The target is a polyketide cyclase from Pseudomonadota, with this sequence: MRQPFSPHLLLALALSAASTLSLPAQAQNLSTEQARAAIAPFYDALNAAPGKDPVALVLQATHPEWVSCSSHDDCKPRDKVAPAIAGFHKAIPNLMWDIKELLVSGNRVIVRGEASGTPVGAFMGVAHSSKSFRIMSIDIHTVENGKLTRSYHVEDWMNAARQLAEK

Its site combines a loop running from Gly121 to Ala127 with a largely hydrophobic surface that includes Ile85, Phe88, Trp97, Trp157 and Met158. Strands supply polar residues, among them Ser70, Asp74, Lys76 and His153.

The starting design is a 72-residue minibinder: SEAEELVDEIVEEFGVDELIEMIMSPANEIESDSIEVSVEFEGEEYVFEFESEEEQKAFAEVVRERAANSMF

Backbone model:
């Protein structure tokens, strides 16, 4: 009155379990299209527009542990950077950040950009005028799973101050 | 220099974020033709008086440099 269990049924269950395991994602080699897609919402956050929510766009572009480093030793977490971008939009309501060159190396994306705008008041401590600035930037992003985990960046802000101060 | 010492005091008292606020605020003209600079920290107005326009410009340059190195 006891029926033995079928060995082939147990084997089928074991094979199913083995096929569902996945390894953690490794750093991937990005195509240009993958790199552009990964960084696009971050540059959308930098570009000013009426009614835009740069905080939401930064959250879309980045991992929660994302840091933005303005130098080797000065890295800011996501929660500090997103409000700072909103501050830039308030000071420079026509701020534009244009991608001039995009290079890909493994999971790194290098962007040579151009930031431009016309401040509505004093900016860089320079008295308000009708002048605009146009400066170069360089960003190096690390991308994992389609989102930013780390960004190193430099901008020619001292040249922006000089341009705004020129007569 | 006196400019660097003054900026060091501002950073020690208020932090580097106050330098960033100084250059981001549309109300703060820290480089001008005047030997006086008026800035606002946390709702308080501070006036800095320099011996010359040259010293005032040196202060403005140190503020810009330190703030720019910490922006974003």
């Amino acid at each position: 009155m006891r029926q033995p269990f079928s060995p082939h049924l147990l084997l089928a269950l074991a094979l199913s379990a083995a096929s569902t395991l996945s390894l953690p994602a490794q750093a991937q080699n990005l195509s240009t299209e993958q790199a552009r897609a990964a960084i696009a919402p971050f540059y959308d956050a930098l570009n000013a527009a009426p009614g835009k929510d740069p905080v939401a766009l930064v959250l879309q572009a980045t991992h929660p542990e994302w840091v933005s480093c303005s130098s080797h030793d000065d890295c800011k977490p996501r929660d500090k950077v997103a409000p700072a971008i909103a501050g830039f939009h308030k000071a420079i309501p026509n701020l534009m950040w244009d991608i001039k060159e995009l290079l890909v190396s493994g999971n790194r994306v290098i962007v040579r950009g151009e930031a431009s705008g016309t401040p509505v008041g004093a900016f860089m401590g320079v008295a308000h005028s009708s002048k605009s600035f146009r400066i170069m930037s360089i960003d190096i992003h690390t991308v994992e799973n389609g989102k930013l985990t780390r960004s190193y960046h430099v901008e020619d802000w001292m040249n922006a101050a000089r341009q705004l101060a020129e007569k | 220099s006196e400019a660097e010492e003054l900026v060091d005091e501002i950073v020690e008292e208020f932090g580097v974020d106050e330098l960033i606020e100084m250059i981001m605020s549309p109300a703060n003209e820290i480089e001008s033709d005047s030997i006086e600079v008026s800035v606002e920290f946390e709702g308080e107005e501070y006036v800095f008086e320099f011996e010359s326009e040259e010293e005032q410009k040196a202060f403005a340059e140190v503020v810009r440099e330190r703030a720019a190195n910490s922006m974003f």

None of these binders has been made or assayed, so every structure and binding effect is a prediction. The end of the binder's second helix and the loop after it lie along the target loop, while its third helix and tail meet the hydrophobic surface and strands. Each design is built from, and compared with, the best so far, called the baseline.

The first design combines E29A, E31I, R64N and F72V, and predicted affinity falls sharply. In the baseline, binder Glu29 rests against target Ala127, and binder Glu31 shares a backbone hydrogen bond with target Gly125. Binder Arg64 bonds to the backbone of target Met124 and lies against Met124 and Met158, while binder Phe72 touches target Ile85 and Phe88. The variant has no reliable pose. Shorter side chains at 64 and 72 may fail to reach their partners, but the effects cannot be separated.

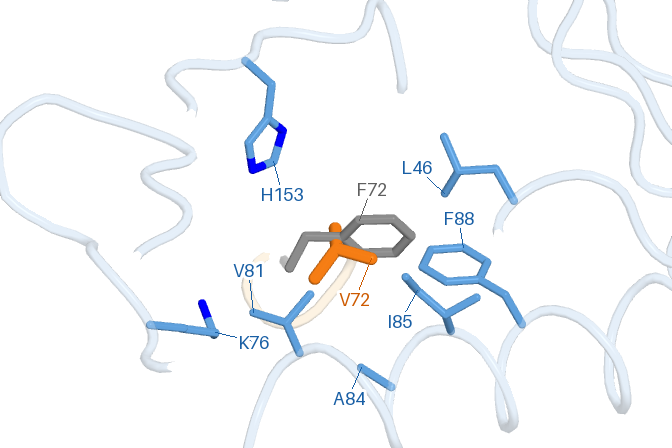
F72V is shown near target Ile85, Phe88 and His153, with the old side chain gray, the new one orange and target residues blue. These views use one predicted model apiece and draw its polar contacts as dashes; some don't hold up in repeat predictions, and the text doesn't count them.

With E31Q and R64E, the design scores far below the baseline and cannot be placed with confidence. Glutamine could in principle keep the backbone bond to target Gly125, so suspicion leans toward R64E. Glutamate reverses the charge and, unlike arginine, cannot donate a side-chain hydrogen bond to the backbone of target Met124.

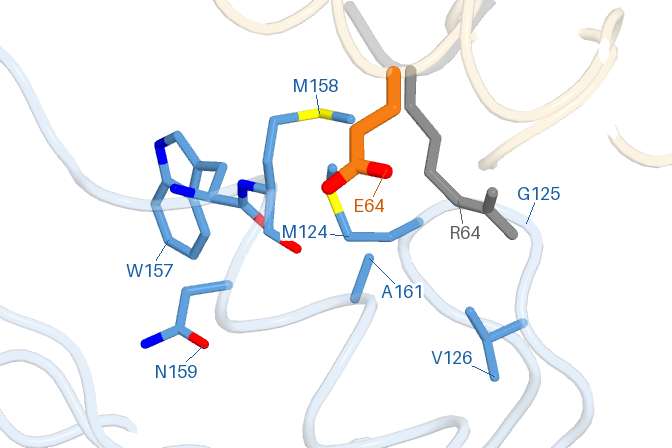
R64E is shown beside target Met124, Gly125 and Met158.

A design carrying M24F, S25K, E31D and E65F is predicted to bind much worse. Binder Met24 normally nestles against target Phe88 and Phe123, whereas binder Ser25 and Glu65 only graze target Ala122 and Met158, respectively. A rigid ring may fit poorly where flexible methionine sits, although without a dependable pose the other edits remain candidates.

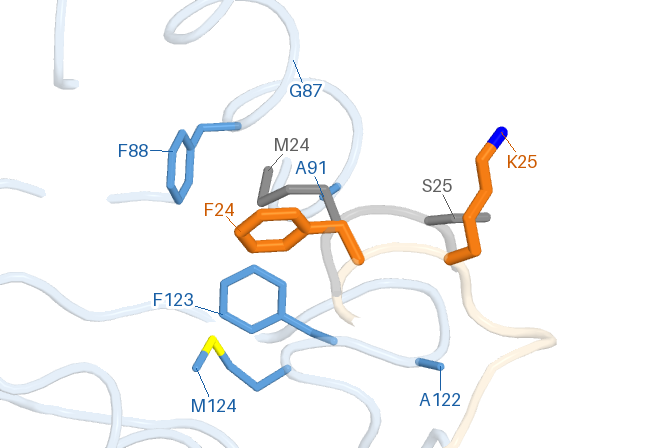
M24F and S25K appear with target Phe88, Ala122 and Phe123.

Together, M24L, P26Y and E61Y are far inferior by the score. In the baseline, binder Pro26 sits against target Gly121 and forms a backbone hydrogen bond with target Ala122, and binder Glu61 leans on target Met158. No credible arrangement emerges for the variant. Losing proline may loosen the binder loop, and branched leucine may not reproduce methionine's fit against the target phenylalanines.

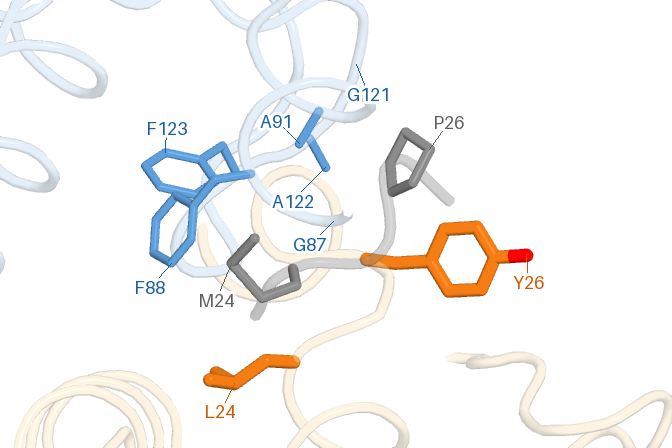
M24L and P26Y are drawn near target Phe88, Gly121 and Phe123.

With I23V and A68S, the modelled interface improves. Binder Val23, in the second helix, keeps isoleucine's packing and backbone hydrogen bond with target Met124. Binder Ser68, in the third helix, touches target Trp157 as alanine does. The differences lie elsewhere: binder Met71 gains contact with target Met124 and binder Phe72 with target Trp97, while binder Glu61 draws away from target Met158 and the Phe72 backbone loses its bond to target Ser68. These modest edits may let the tail settle more favorably, though neither can be credited alone. Both enter the baseline.

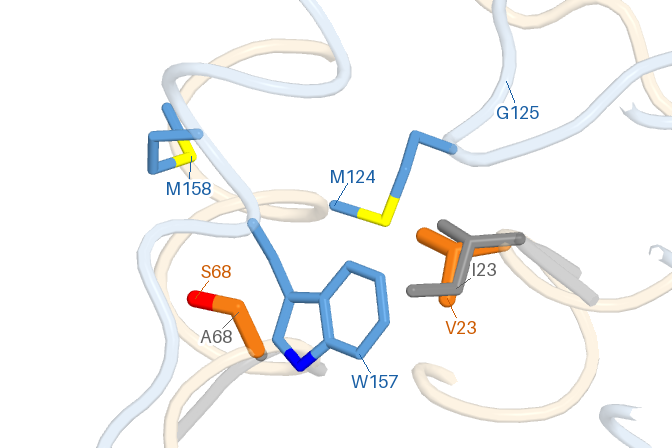
I23V and A68S are shown with target Met124 and Trp157.

The next design makes D17A, I30K and F72R, and it scores far below the new baseline. Binder Asp17 only brushes target Lys80, but binder Ile30 lies against target Gly125 and bonds to it through the backbone. Binder Phe72 sits among target Leu46, Ile85, Phe88, Trp97, His153 and Glu155. The variant's placement is uncertain. Burying arginine's charge among mostly nonpolar neighbors is a plausible cost, and lysine at 30 may add to it.

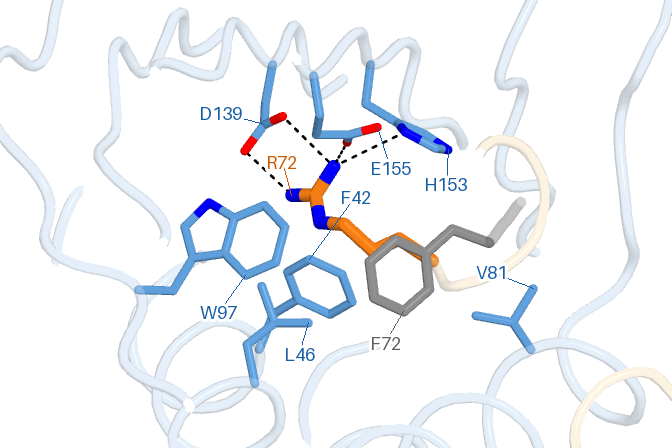
F72R is shown among target Leu46, Trp97, His153 and Glu155.

With S52T, E61L and F72L, predicted affinity rises. Binder position 52 has no lasting target contact in either form, and position 61 stays at the fringe of target Met158. Binder Leu72 keeps target Phe88, Trp97 and His153 as partners, giving up phenylalanine's other contacts and its backbone bond to His153. Next to it, binder Met71 now reaches target Phe123. A smaller hydrophobic residue may suit the end of the tail, but the gain belongs to the whole set, which is carried forward.

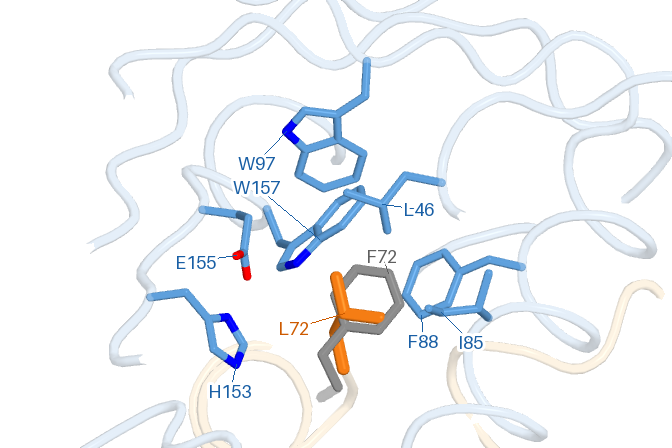
F72L appears beside target Phe88, Trp97 and His153.

Combining E29V, R64L and N69R gives a design predicted to bind far worse. In the baseline, binder Glu29 touches target Ala127, and the backbone of binder Asn69 bonds to target Ser70. Leucine at 64 is chemically compatible with the target methionines but cannot replace arginine's hydrogen bond to target Met124. That loss is a possible cause, with no trustworthy pose to confirm it.

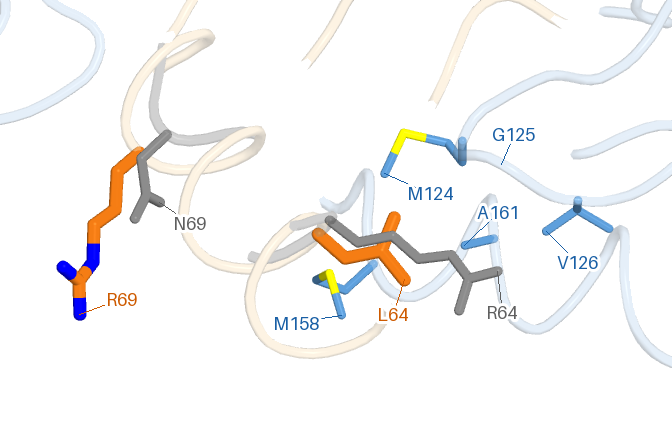
R64L and N69R are drawn with target Met124, Val126 and Met158.

The pair E29V and S32Q is also far inferior by the score, and its binding mode is unresolved. Both positions lie in the binder loop, where Glu29 meets target Ala127 and Ser32 has no consistent partner on the target. These contacts do not explain so large a drop.

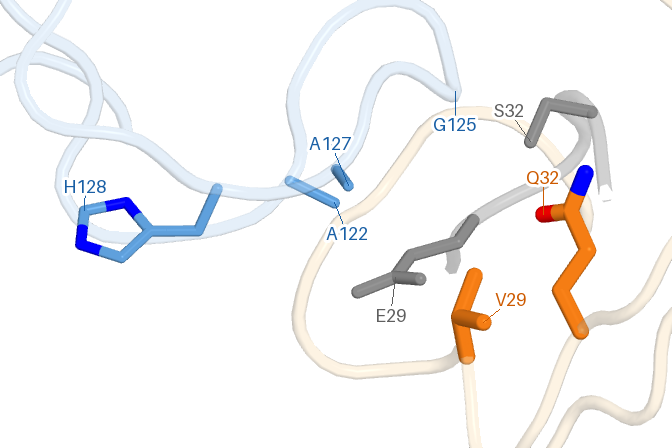
E29V and S32Q are shown near target Gly125, Ala127 and His128.

When R64L and N69R are made without E29V, predicted affinity again falls steeply, with no settled pose. E29V is therefore not needed for this pair to fail. The bond from binder position 69 to target Ser70 uses the binder's backbone and could survive a substitution, whereas the bond from Arg64 depends on its side chain. R64L seems the likelier cause.

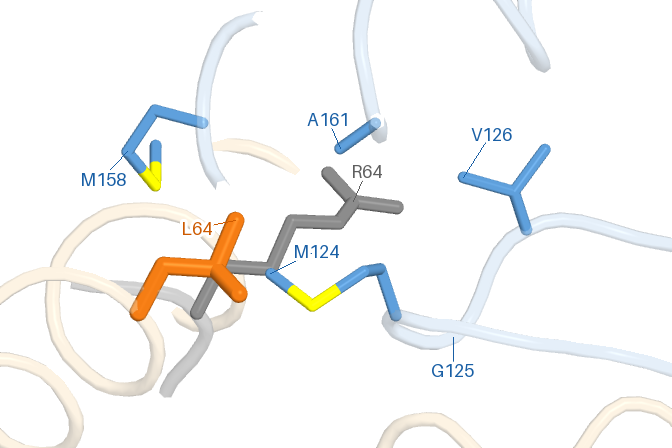
R64L is shown beside target Met124 and Met158.

A design with M24F, R64Q, N69R and L72F scores far below the baseline and yields no reliable complex. Phenylalanine at 72 is accommodated in earlier baselines, so its return seems unlikely to account for everything. More plausible costs are the changed fit of binder position 24 against target Phe88 and Phe123, and glutamine's shorter reach toward the backbone of target Met124.

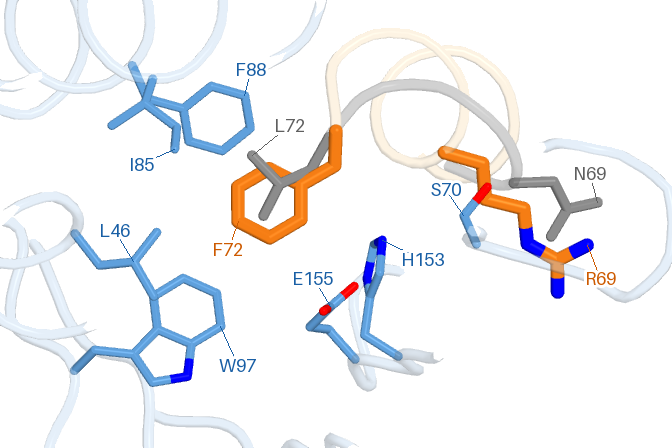
L72F and N69R appear with target Ser70, Phe88 and Trp97.

Under P26S, I30V, N69D and M71F, the modelled interface deteriorates severely. In the baseline, binder Pro26 and Ile30 hold the target loop at Gly121, Ala122 and Gly125. Binder Met71 links that loop to the hydrophobic surface by touching target Phe88, Phe123, Met124 and Trp157. The new contacts cannot be read with confidence, but a looser binder loop or a stiff ring in methionine's enclosed position could each be disruptive.

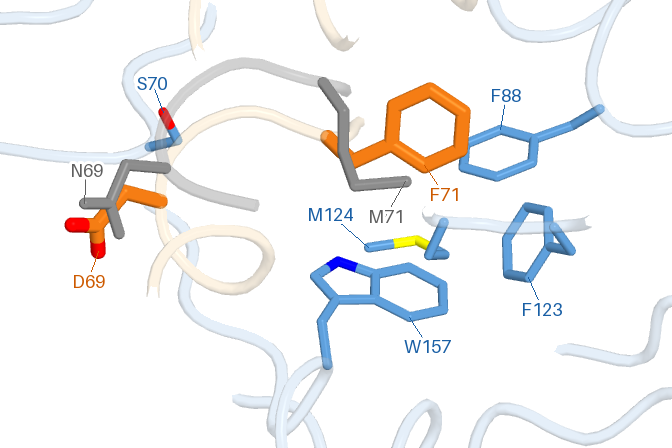
M71F and N69D are drawn near target Ser70, Phe88, Met124 and Trp157.

With M24N and I30Y, the binder is predicted to bind much worse. Here the new contacts can be traced. Binder Asn24 still touches target Phe123 and adds a hydrogen bond to the backbone of target Met124, but loses target Phe88. Binder Tyr30 stays against target Gly125 without the former backbone bond. Binder Pro26 lets go of target Gly121 and Ala122, and binder Glu29 leaves target Ala127. A new backbone bond from binder Val23 to target Gly125 and contact between binder Ser68 and target Met158 apparently fail to compensate, which suggests that the original alignment of the loops matters.

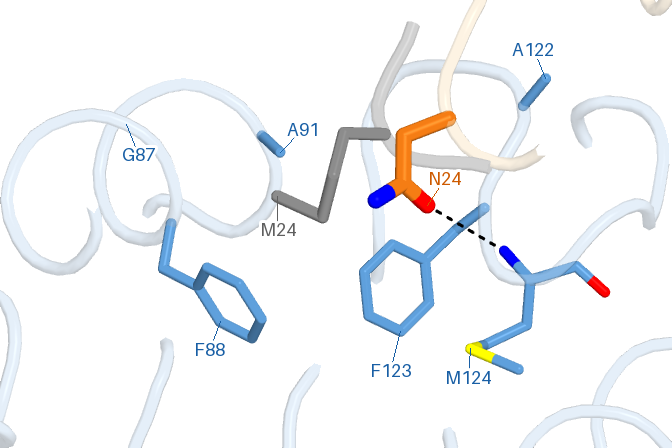
M24N is shown with target Phe88, Phe123 and Met124.

The set E29V, E53K, E54A and N69R scores above the baseline and is carried forward. Binder Val29 retains the contact with target Ala127, and binder Arg69 retains the backbone bond to target Ser70. Positions 53 and 54, in the binder's third helix, make no persistent target contact before or after. The backbone of binder Leu72 gains a bond to target Lys76, while binder Met71 loses target Phe123. Every edit makes this acidic binder less negative, which may help, though the contacts single out no cause. E29V and N69R are tolerated here, pointing toward their companion edits in the earlier losses.

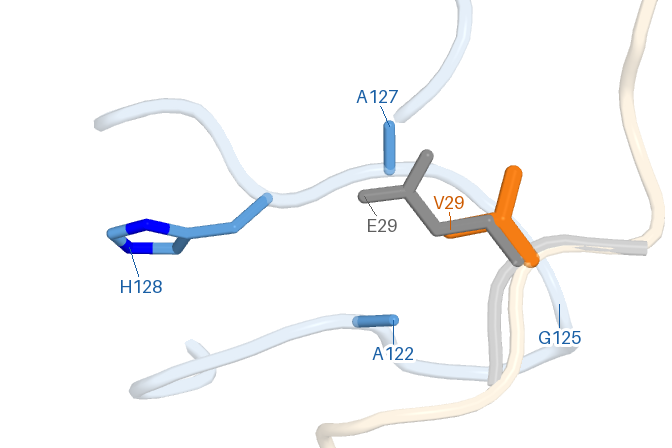
E29V appears beside target Ala127 and His128.

Adding S32Q and R64L sends predicted affinity far down and leaves the pose undetermined. Leucine again removes the side chain that bonds to the backbone of target Met124. Binder Ser32 still has no stable target contact, yet both designs containing S32Q fare badly, so serine may help shape the binder loop. Either edit could be responsible.

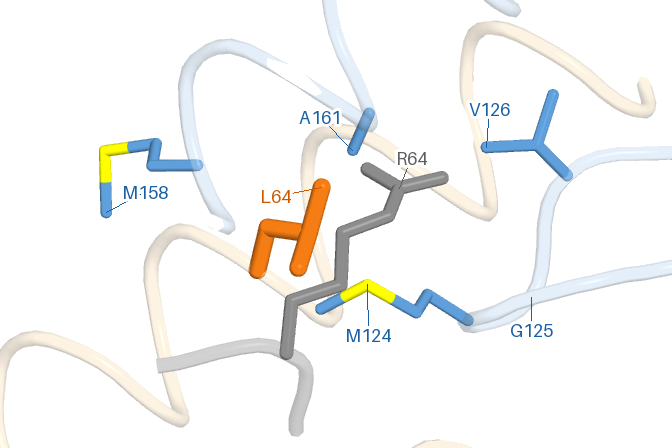
R64L is drawn near target Met124, Val126 and Met158.

A design with V23Q and S25M is far inferior by the score, with no convincing placement. Binder Val23 both rests on target Met124 and pairs with its backbone, while binder Ser25 only skims target Ala122. Polar glutamine may suit the methionine less well than valine or isoleucine does, or a larger residue at 25 may crowd the adjoining loops.

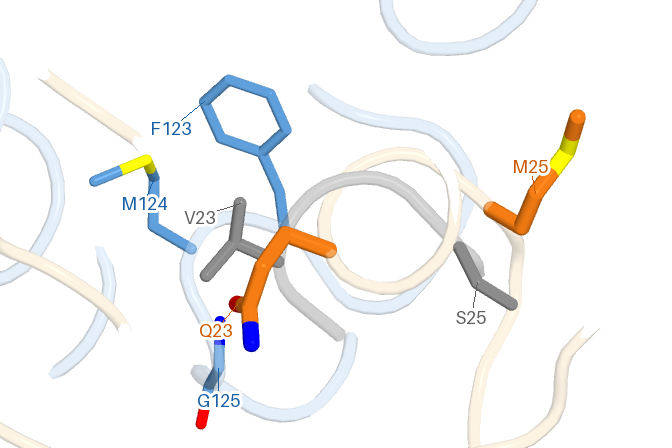
V23Q and S25M are shown with target Phe123, Met124 and Gly125.

The best design overall carries I23V, E29V, S52T, E53K, E54A, E61L, A68S, N69R and F72L. It is predicted to bind far better than the start, and its interface is modelled with confidence. Its sequence is: SEAEELVDEIVEEFGVDELIEMVMSPANVIESDSIEVSVEFEGEEYVFEFETKAEQKAFALVVRERASRSML

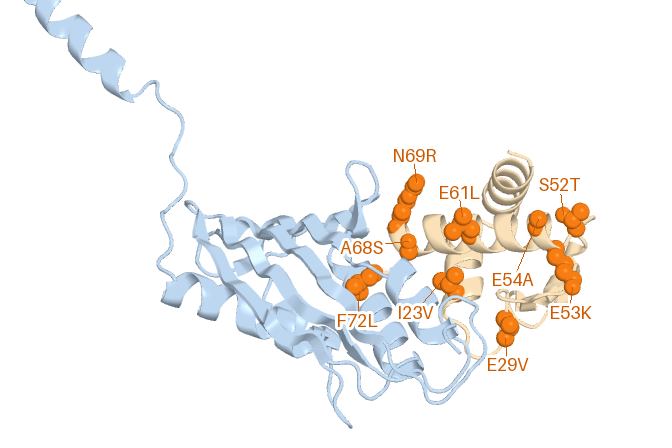
The final complex is shown with the target pale blue, the binder pale orange and side chains that differ from the start as orange spheres.

The predictions favor a binder that pairs with the backbone of the target loop while covering the neighboring hydrophobic surface. Binder position 23 bonds to target Met124, position 26 to target Ala122, and positions 30 and 31 to target Gly125. The favored side chains along this stretch of the binder are valine at 23, methionine at 24, proline at 26 and isoleucine at 30. In the third helix, binder Arg64 offers both length for packing and a donor for the target backbone, and a small residue at 68 fits against target Trp157. Binder Ser70 provides polar links to target Asp74 and Lys76, and the tail favors flexible Met71 and aliphatic Leu72 against the target's aromatic rings. Binder positions 29 and 69 can accept quite different side chains, as valine and arginine show.

The predictions disfavor designs that replace binder Arg64, Met24, Pro26, Ile30 or Glu31, enlarge Ser25 or Ser32, or put glutamine at 23, a ring at 71, or valine or arginine at 72. Because these edits always come in combinations, each preference is an inference, best supported where losses recur, as at Arg64 and Met24.